# Variants of a minibinder against an ASCH domain-containing protein

The target was an ASCH domain-containing protein from Hyphomicrobiales.

Target sequence: MTNLDLFKQDFVLSIKPEYATRIVDGLKKVELRRRFPYGTATDAKLFIYATVPLQAVLGYATIEEVRRLPVPEIWRQYHEVAYIDKPAFDEYYGDLGEGYVLVLRDPVKLDIPVPLDELKAKLKFTPPQSFTYADDAFRKIIYGH

Starting binder sequence: QLSDAEKNRLLAELLSHALSNLPDVSPGQKEEKKQQFRALSIADKTELLRDFYEGFGHDDIDWSIFQ

Predicted structure:
């Protein structure tokens, strides 16, 4: 694979509040997904949208790399920093043979989270089911907080 | 069976579609990305686009036609 960044873009990621807070606090070093764009995400910003009941962007981190691995290897290599117990991990991946690991660095916690109502008013933002692109307008709102 | 020229044309169309979905990319930046892509082998082009489309959950493309 050539090391081209043809599709490099930033992302907004929808995450349950307990995991979202651990990411921006620097405790949860990886985010686990069933699908994620493998070749386009290295060095991208990952904006952390915490779902109900928080419904706010809490901060962001930088994607150091995305790894596609057999699900048992994801547990073996990352369980200590993924902040998910084994029953929840098994339920999340189900019968899937491989999954994706977003290795994170440089977490930033916003002093004041950006609430969904503000994002809707300024950007026509709809929280993604899993993730979506973060454009310049989105970044401006987040970085201006 | 597709010729290499037909494969390259279809891969270029898939790239153009993928680039059209990116936010904040100027026409000049898109052209630079297309130039970089043209230099890749058919195998590398196919792998790059497959990873992109499958990562977004698009499972309806028959990638075997590029082999």
């Amino acid at each position: 694979m050539t090391n081209l960044d043809l599709f490099k873009q930033d992302f907004v990621l929808s995450i349950k509040p307990e995991y979202a807070t651990r990411i921006v606090d620097g405790l949860k070093k990886v985010e686990l997904r069933r699908r994620f764009p493998y070749g386009t995400a290295t060095d991208a910003k990952l904006f952390i949208y915490a779902t109900v009941p928080l419904q706010a962007v809490l901060g962001y981190a930088t994607i150091e790399e995305v790894r596609r691995l057999p699900v048992p290897e994801i547990w073996r290599q990352y369980h200590e920093v993924a902040y998910i117990d084994k029953p929840a991990f098994d339920e999340y991946y189900g019968d899937l043979g491989e999954g994706y690991v977003l290795v994170l660095r440089d977490p930033v916690k916003l002093d004041i989270p950006v609430p969904l109502d503000e994002l809707k008013a300024k950007l026509k933002f709809t929280p993604p089911q899993s993730f979506t692109y973060a454009d310049d307008a989105f970044r401006k709102i987040i970085y201006g907080h | 069976q597709l010729s290499d020229a037909e494969k390259n044309r279809l891969l270029a169309e898939l790239l153009s579609h993928a680039l059209s979905n990116l936010p904040d990319v100027s026409p000049g930046q898109k052209e630079e990305k297309k130039q970089q892509f043209r230099a890749l082998s058919i195998a590398d082009k196919t792998e790059l686009l497959r990873d992109f489309y499958e990562g977004f959950g698009h499972d309806d493309i028959d990638w075997s036609i590029f082999q």

Nothing here was measured at the bench; the structures and the effects on binding are all computational predictions.

1. The predicted outcome for Asp24Arg, set against the starting design, was a large loss. Asp24, in a binder loop, had formed a salt bridge with target Arg139 and a hydrogen bond to the backbone of target Asp136, despite lying against the acidic Asp135 and Asp136. The mutant could not be placed reliably. Arginine presumably forfeited the hydrogen bond and faced Arg139 with a like charge. The starting design remained the incumbent.

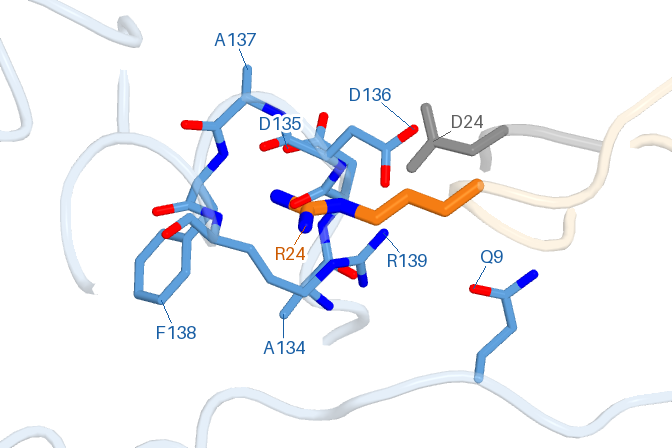
Asp24Arg laid onto the earlier pose, with the old side chain gray, the new one orange, and target residues including Asp135, Asp136 and Arg139 blue. In every panel, a dashed line is a polar contact in that particular model; the description keeps to bonds found in a majority of the models.

2. Modelled binding improved with Gln36Phe + Glu54Leu. In binder helix 2, Gln36 had rested on target Leu4, whereas the phenylalanine spread across target Met1, Thr2 and Asn3. In helix 3, Glu54 had only grazed target Arg35, and Leu54 made a backbone hydrogen bond to it. A broad ring plausibly suited the target's N-terminus, although neither change was tested alone. Both were carried forward.

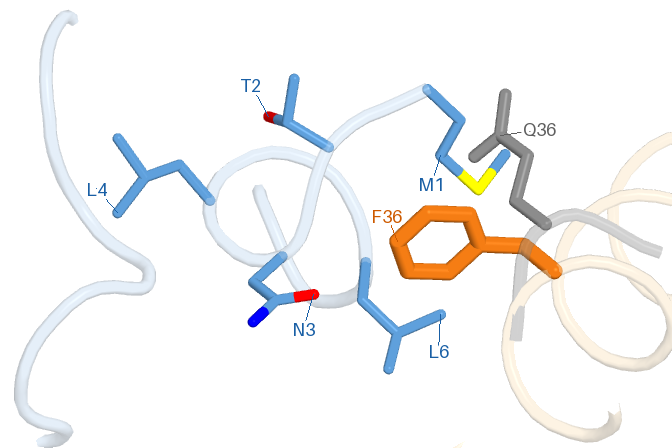
Gln36Phe with target Met1, Thr2, Asn3, Leu4 and Leu6.

3. Gly55Val was a severe setback in the prediction. Gly55, in binder helix 3, had made a backbone-to-backbone hydrogen bond with the target's Phe36, and with valine no trustworthy complex emerged. Main chains that approach so closely probably leave no room for a branched side chain, so the glycine stayed.

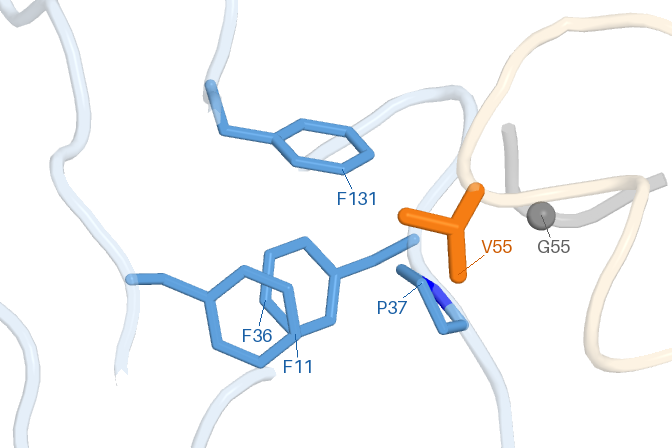
Gly55Val superposed on the earlier pose, with target Phe11, Phe36, Pro37 and Phe131.

4. In this binder, Pro27Glu left predicted binding essentially unaltered. Neither residue at this helix 2 position kept up any contact with the target, which would explain why even a new charge mattered so little. The change was not kept.

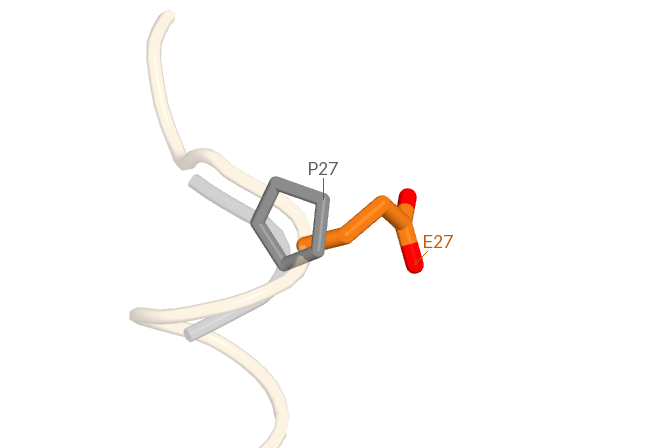
Pro27Glu, with no target residue near enough to draw.

5. Following Asn21Gly + Leu54Glu, the binder was predicted to hold the target more strongly, and this mutant became the incumbent. The restored Glu54 kept the backbone hydrogen bond to target Arg35 and added a salt bridge with target Arg68. Binder position 21, at the end of helix 1, only brushed target Tyr133 before and after. The charge pair may have helped, or glycine may have eased the turn into the loop; the comparison could not separate them.

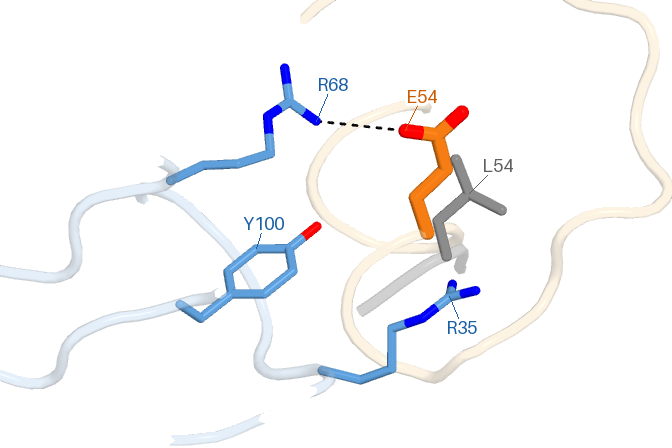
Leu54Glu with target Arg35, Arg68 and Tyr100.

6. Lys33Asp + Leu49Val made the binder far inferior to the incumbent in computed binding. Lys33, in helix 2, had lain against target Met1 and Leu6 and hydrogen-bonded to the backbone of target Asp5 and Leu6. Leu49, in helix 3, had touched target Phe7. The mutant had no dependable placement. Aspartate has neither lysine's reach nor its hydrogen-bond donors, a likely cause, though the shorter valine may have contributed.

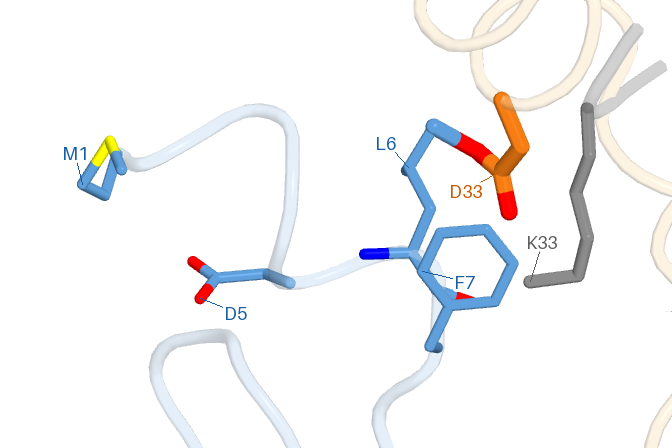
Lys33Asp with target Met1, Asp5, Leu6 and Phe7.

7. Against the incumbent, the computed result for Leu48Lys + Phe56Arg was a heavy loss. Both sites lay in binder helix 3. Phe56 had nestled among target Pro37, Phe131 and Tyr133; arginine retained only Tyr133, albeit with a hydrogen bond. Binder residue 48 moved from target Asn3 to Leu6. I would suspect both the lost aromatic packing and the cost of bringing charges onto nonpolar surface.

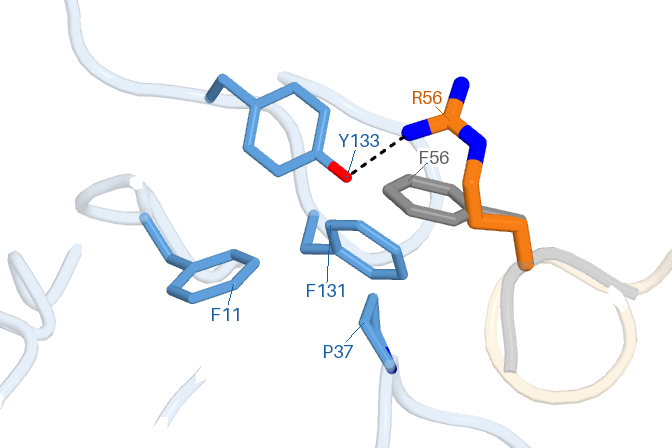
Phe56Arg with target Phe11, Pro37, Phe131 and Tyr133.

8. Predicted binding worsened sharply with Asp24Asn + Ala39Gln. Binder Asn24 hydrogen-bonded to target Gln9 but gave up the aspartate's contacts with target Asp135, Asp136 and Arg139. Position 39, in binder helix 2, had no lasting contact in either form. Since asparagine is nearly the same shape as aspartate, the missing charge was the likelier explanation.

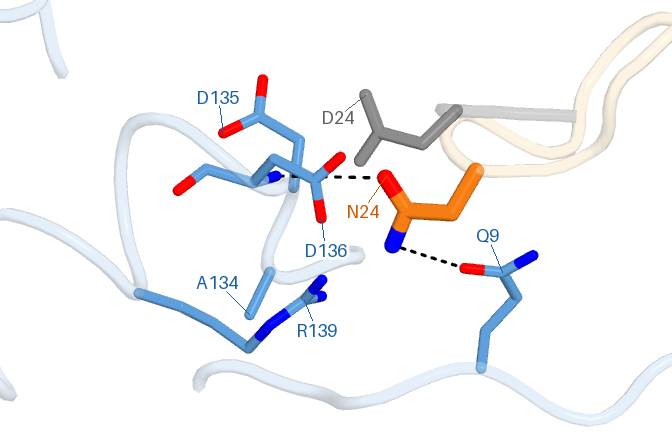
Asp24Asn with target Gln9, Asp135, Asp136 and Arg139.

9. Ala18Leu + Phe36Val amounted to a major predicted setback. Ala18, in binder helix 1, had sat against target Phe7, and binder Phe36 had covered the target's N-terminus; neither replacement held a stable contact. The binder's Leu22 also lost target Phe7, and its Pro23 lost a hydrogen bond to target Gln9. Leucine may have been too large for one site and valine too small for the other.

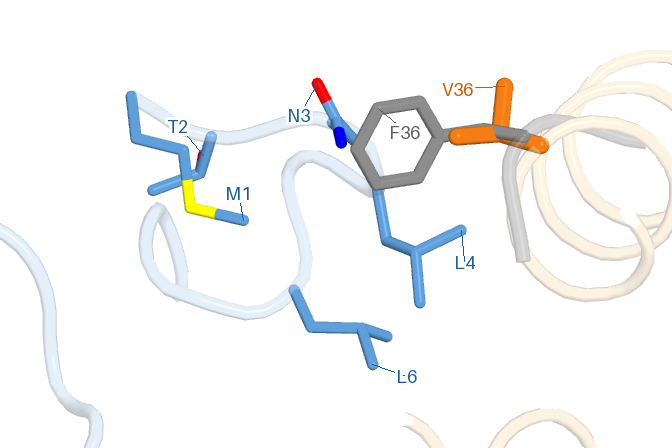
Phe36Val with target Met1, Thr2, Asn3, Leu4 and Leu6.

10. Asp51Leu did not appreciably alter modelled binding. Asp51, in binder helix 3, had leaned on target Tyr38 and formed a salt bridge with target Arg68, while leucine merely skimmed target Pro37 and Arg68. That salt bridge was apparently dispensable, as exposed ones often are when water competes for both partners. The incumbent kept its aspartate.

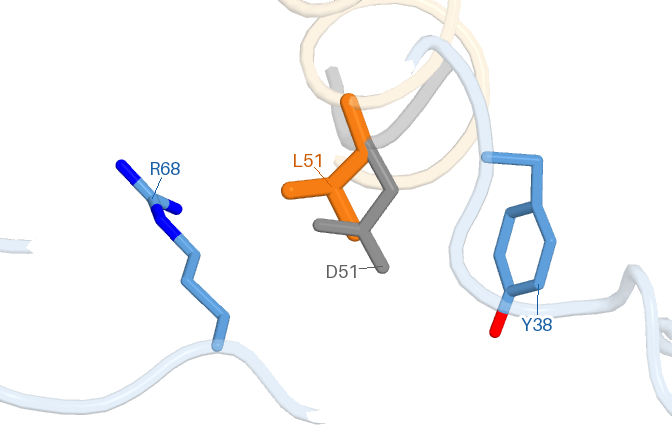
Asp51Leu with target Tyr38 and Arg68.

11. After Pro23Gly + Asp51Glu, the binder was expected to bind far more weakly. Pro23, in the binder loop, had fitted against target Gln9, Tyr133 and Asp135, with a backbone hydrogen bond to Gln9. No convincing complex was obtained, so the fate of these contacts and those of binder Asp51 was unclear. Because position 51 had tolerated leucine, suspicion fell mainly on exchanging rigid proline for flexible glycine.

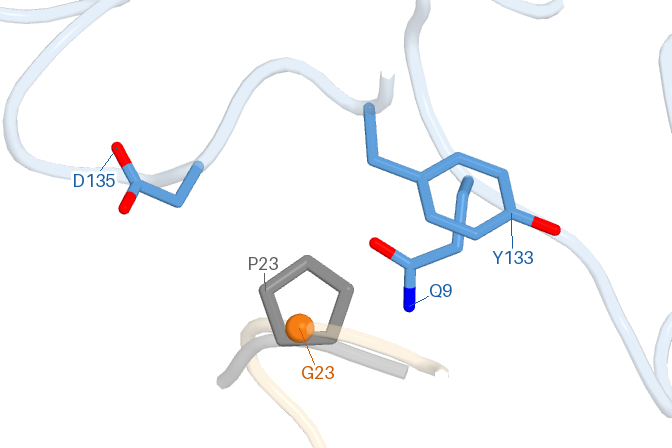
Pro23Gly with target Gln9, Tyr133 and Asp135.

12. In predicted binding, Phe36Gln + Ala39Gln left the binder inferior to the incumbent. Binder Gln36 settled on target Leu6 in place of Met1, Thr2 and Asn3, and binder Lys33 lost target Met1 as well. Position 39 again stayed clear of the target. This supported a role for the ring in holding the target's N-terminus, without strictly isolating it.

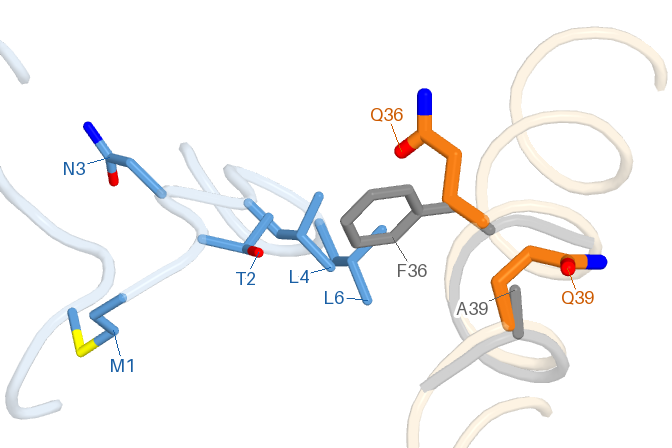
Phe36Gln + Ala39Gln with target Met1, Thr2, Asn3, Leu4 and Leu6.

13. Relative to the incumbent, Asp24Asn + Asp51Ile came out as a large computed loss. Binder Asn24 still touched target Asp136 but lacked the backbone hydrogen bond and the salt bridge to target Arg139. Binder Ile51 lay against target Pro37 and Tyr38, with no bridge to Arg68. Asparagine had now fared badly alongside two different changes, strengthening the case for a carboxylate at position 24.

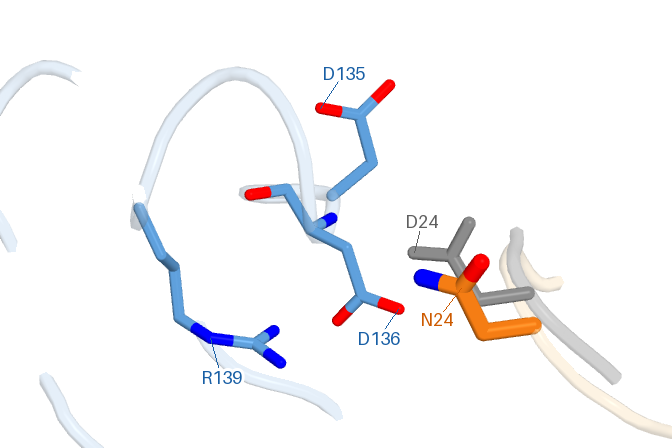
Asp24Asn with target Asp135, Asp136 and Arg139.

14. With Phe36Leu + Leu49Ile, computed binding worsened. Binder Leu36, like the glutamine in mutant 12, left the target's first residues for Leu6, and binder Ile49 kept only a glancing contact with target Phe7. Hydrophobicity alone seemed insufficient: shape probably mattered at one or both positions.

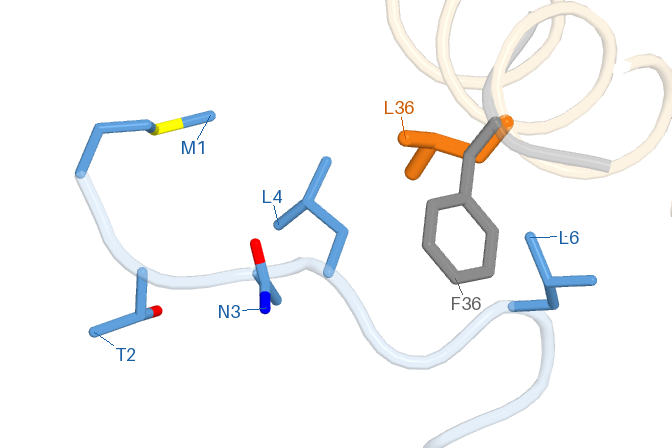
Phe36Leu with target Met1, Thr2, Asn3, Leu4 and Leu6.

15. The prediction for Ala18Leu + Phe52Met was a setback. In binder helix 3, Met52 preserved the phenylalanine's contact with target Phe7 and also reached target Thr40. However, binder residues 18, 19 and 22 all lost Phe7. As in mutant 9, a bulkier residue at position 18 may have disturbed the fit of helix 1 around that ring.

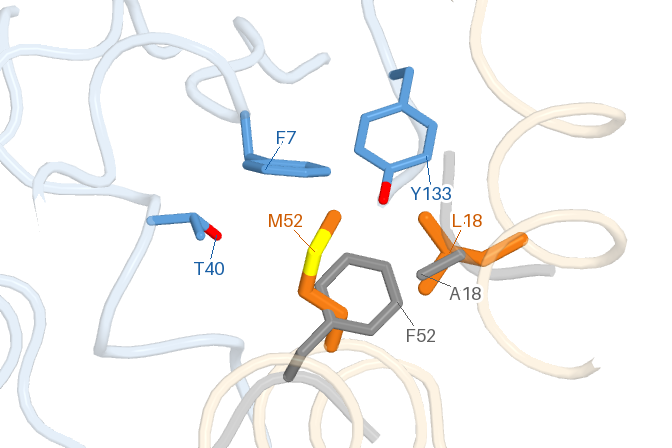
Ala18Leu + Phe52Met with target Phe7, Thr40 and Tyr133.

16. In this binder, Phe52Gln boosted predicted binding, giving a new incumbent. Glutamine stayed against target Phe7 and added a hydrogen bond to target Tyr133. Next door, binder Asp51 traded its salt bridge with target Arg68 for contact with target Pro37 and hydrogen bonds to the backbone of Tyr38 and Gly39. This single change earned the credit, probably because its methylenes preserved packing while its amide satisfied a polar neighbour.

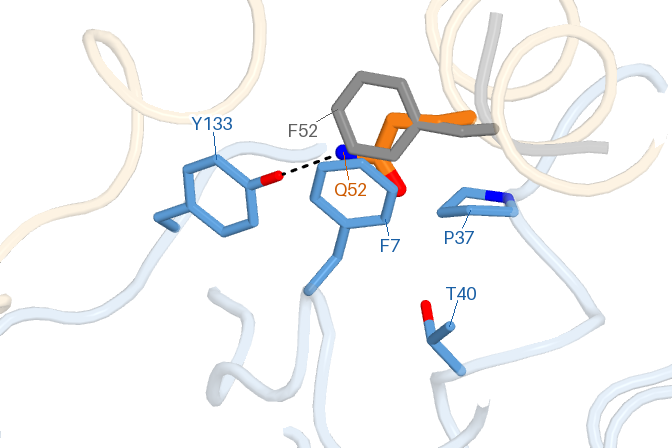
Phe52Gln with target Phe7, Pro37, Thr40 and Tyr133.

17. Following Pro23Asn, the modelled binder held the target much more weakly. Binder Asn23 touched only target Asp135, having lost the proline's contacts with target Gln9 and Tyr133, including the backbone hydrogen bond. Here the damage belonged to position 23 alone. Proline presumably supplied both a compact packing surface and a suitably restrained backbone.

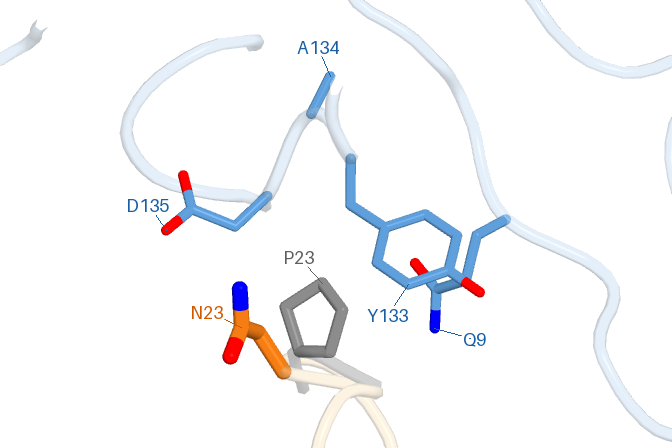
Pro23Asn with target Gln9, Tyr133, Ala134 and Asp135.

18. Pro23Ser + Lys33Val was predicted to leave the binder well below the incumbent. The mutant could not be positioned with any certainty. It had lost both the proline that met target Gln9 and Tyr133 and the lysine that reached the target backbone at Asp5 and Leu6. Given mutant 17, removing proline might have sufficed, so the cost of valine remained unknown.

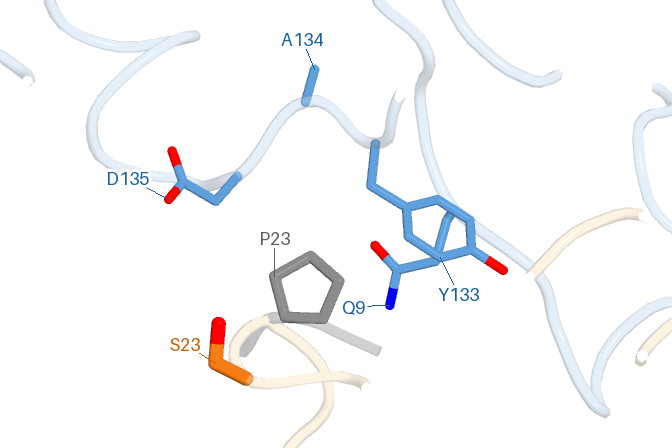
Pro23Ser overlaid on the earlier pose, with target Gln9, Tyr133, Ala134 and Asp135.

19. The computed outcome for Gly21Gln + Lys30Phe, compared with the incumbent, was a large loss. Binder position 21 still only brushed target Tyr133, and position 30, in helix 2, made no persistent contact either way. Binder Glu32 gained a contact with target Met1. The contacts did not explain this result, and neither change was kept.

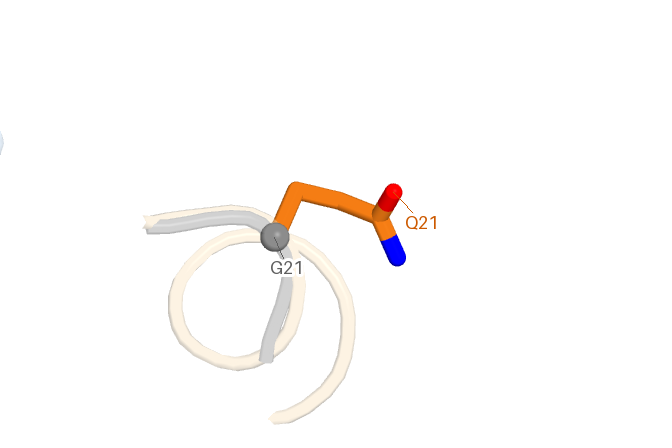
Gly21Gln, with no target residue near enough to draw.

The best design overall was mutant 16, which differed from the start by Asn21Gly + Gln36Phe + Phe52Gln. It was predicted to bind far better than the starting design, and its interface was modelled with confidence.

Final binder sequence: QLSDAEKNRLLAELLSHALSGLPDVSPGQKEEKKQFFRALSIADKTELLRDQYEGFGHDDIDWSIFQ

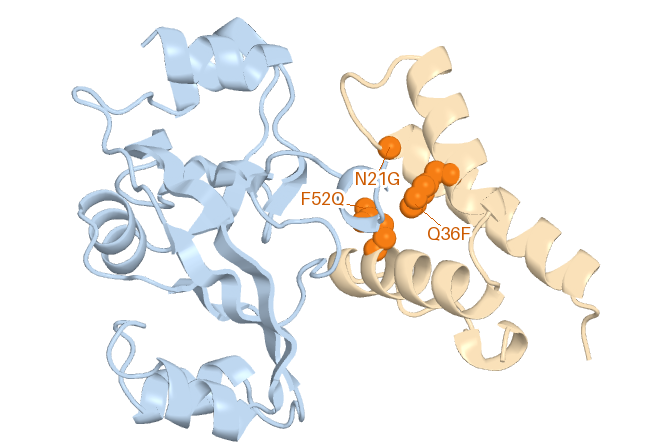
The whole final complex, with the target pale blue, the binder pale orange and the side chains that differ from the start as orange spheres.

The predictions favored a binder that wrapped target Leu6 and Phe7 in nonpolar side chains, here Leu15, Ala18, Leu19, Leu22, Phe37 and Leu49. Beside that patch, they favored an aromatic ring at binder position 36 over the target's N-terminus, and a long hydrogen-bond donor, Lys33, reaching its backbone. In the binder loop, rigid Pro23 met target Gln9 and Tyr133, while acidic Asp24 paired with target Arg139. Along binder helix 3, the preferred residues were Gln52 to hydrogen-bond with target Tyr133, Gly55 to let the backbones meet, and Phe56 against target Pro37, Phe131 and Tyr133.

The clearest things to avoid, each computed as a single change, were asparagine for the binder's Pro23, arginine for Asp24 and valine for Gly55. Paired changes also argued, less directly, against neutralizing Asp24, enlarging Ala18, replacing Gly21, Lys33 or Phe36, and putting positive charges at binder positions 48 and 56. Glutamate at position 27 and leucine at position 51 were tolerated, but brought no predicted gain.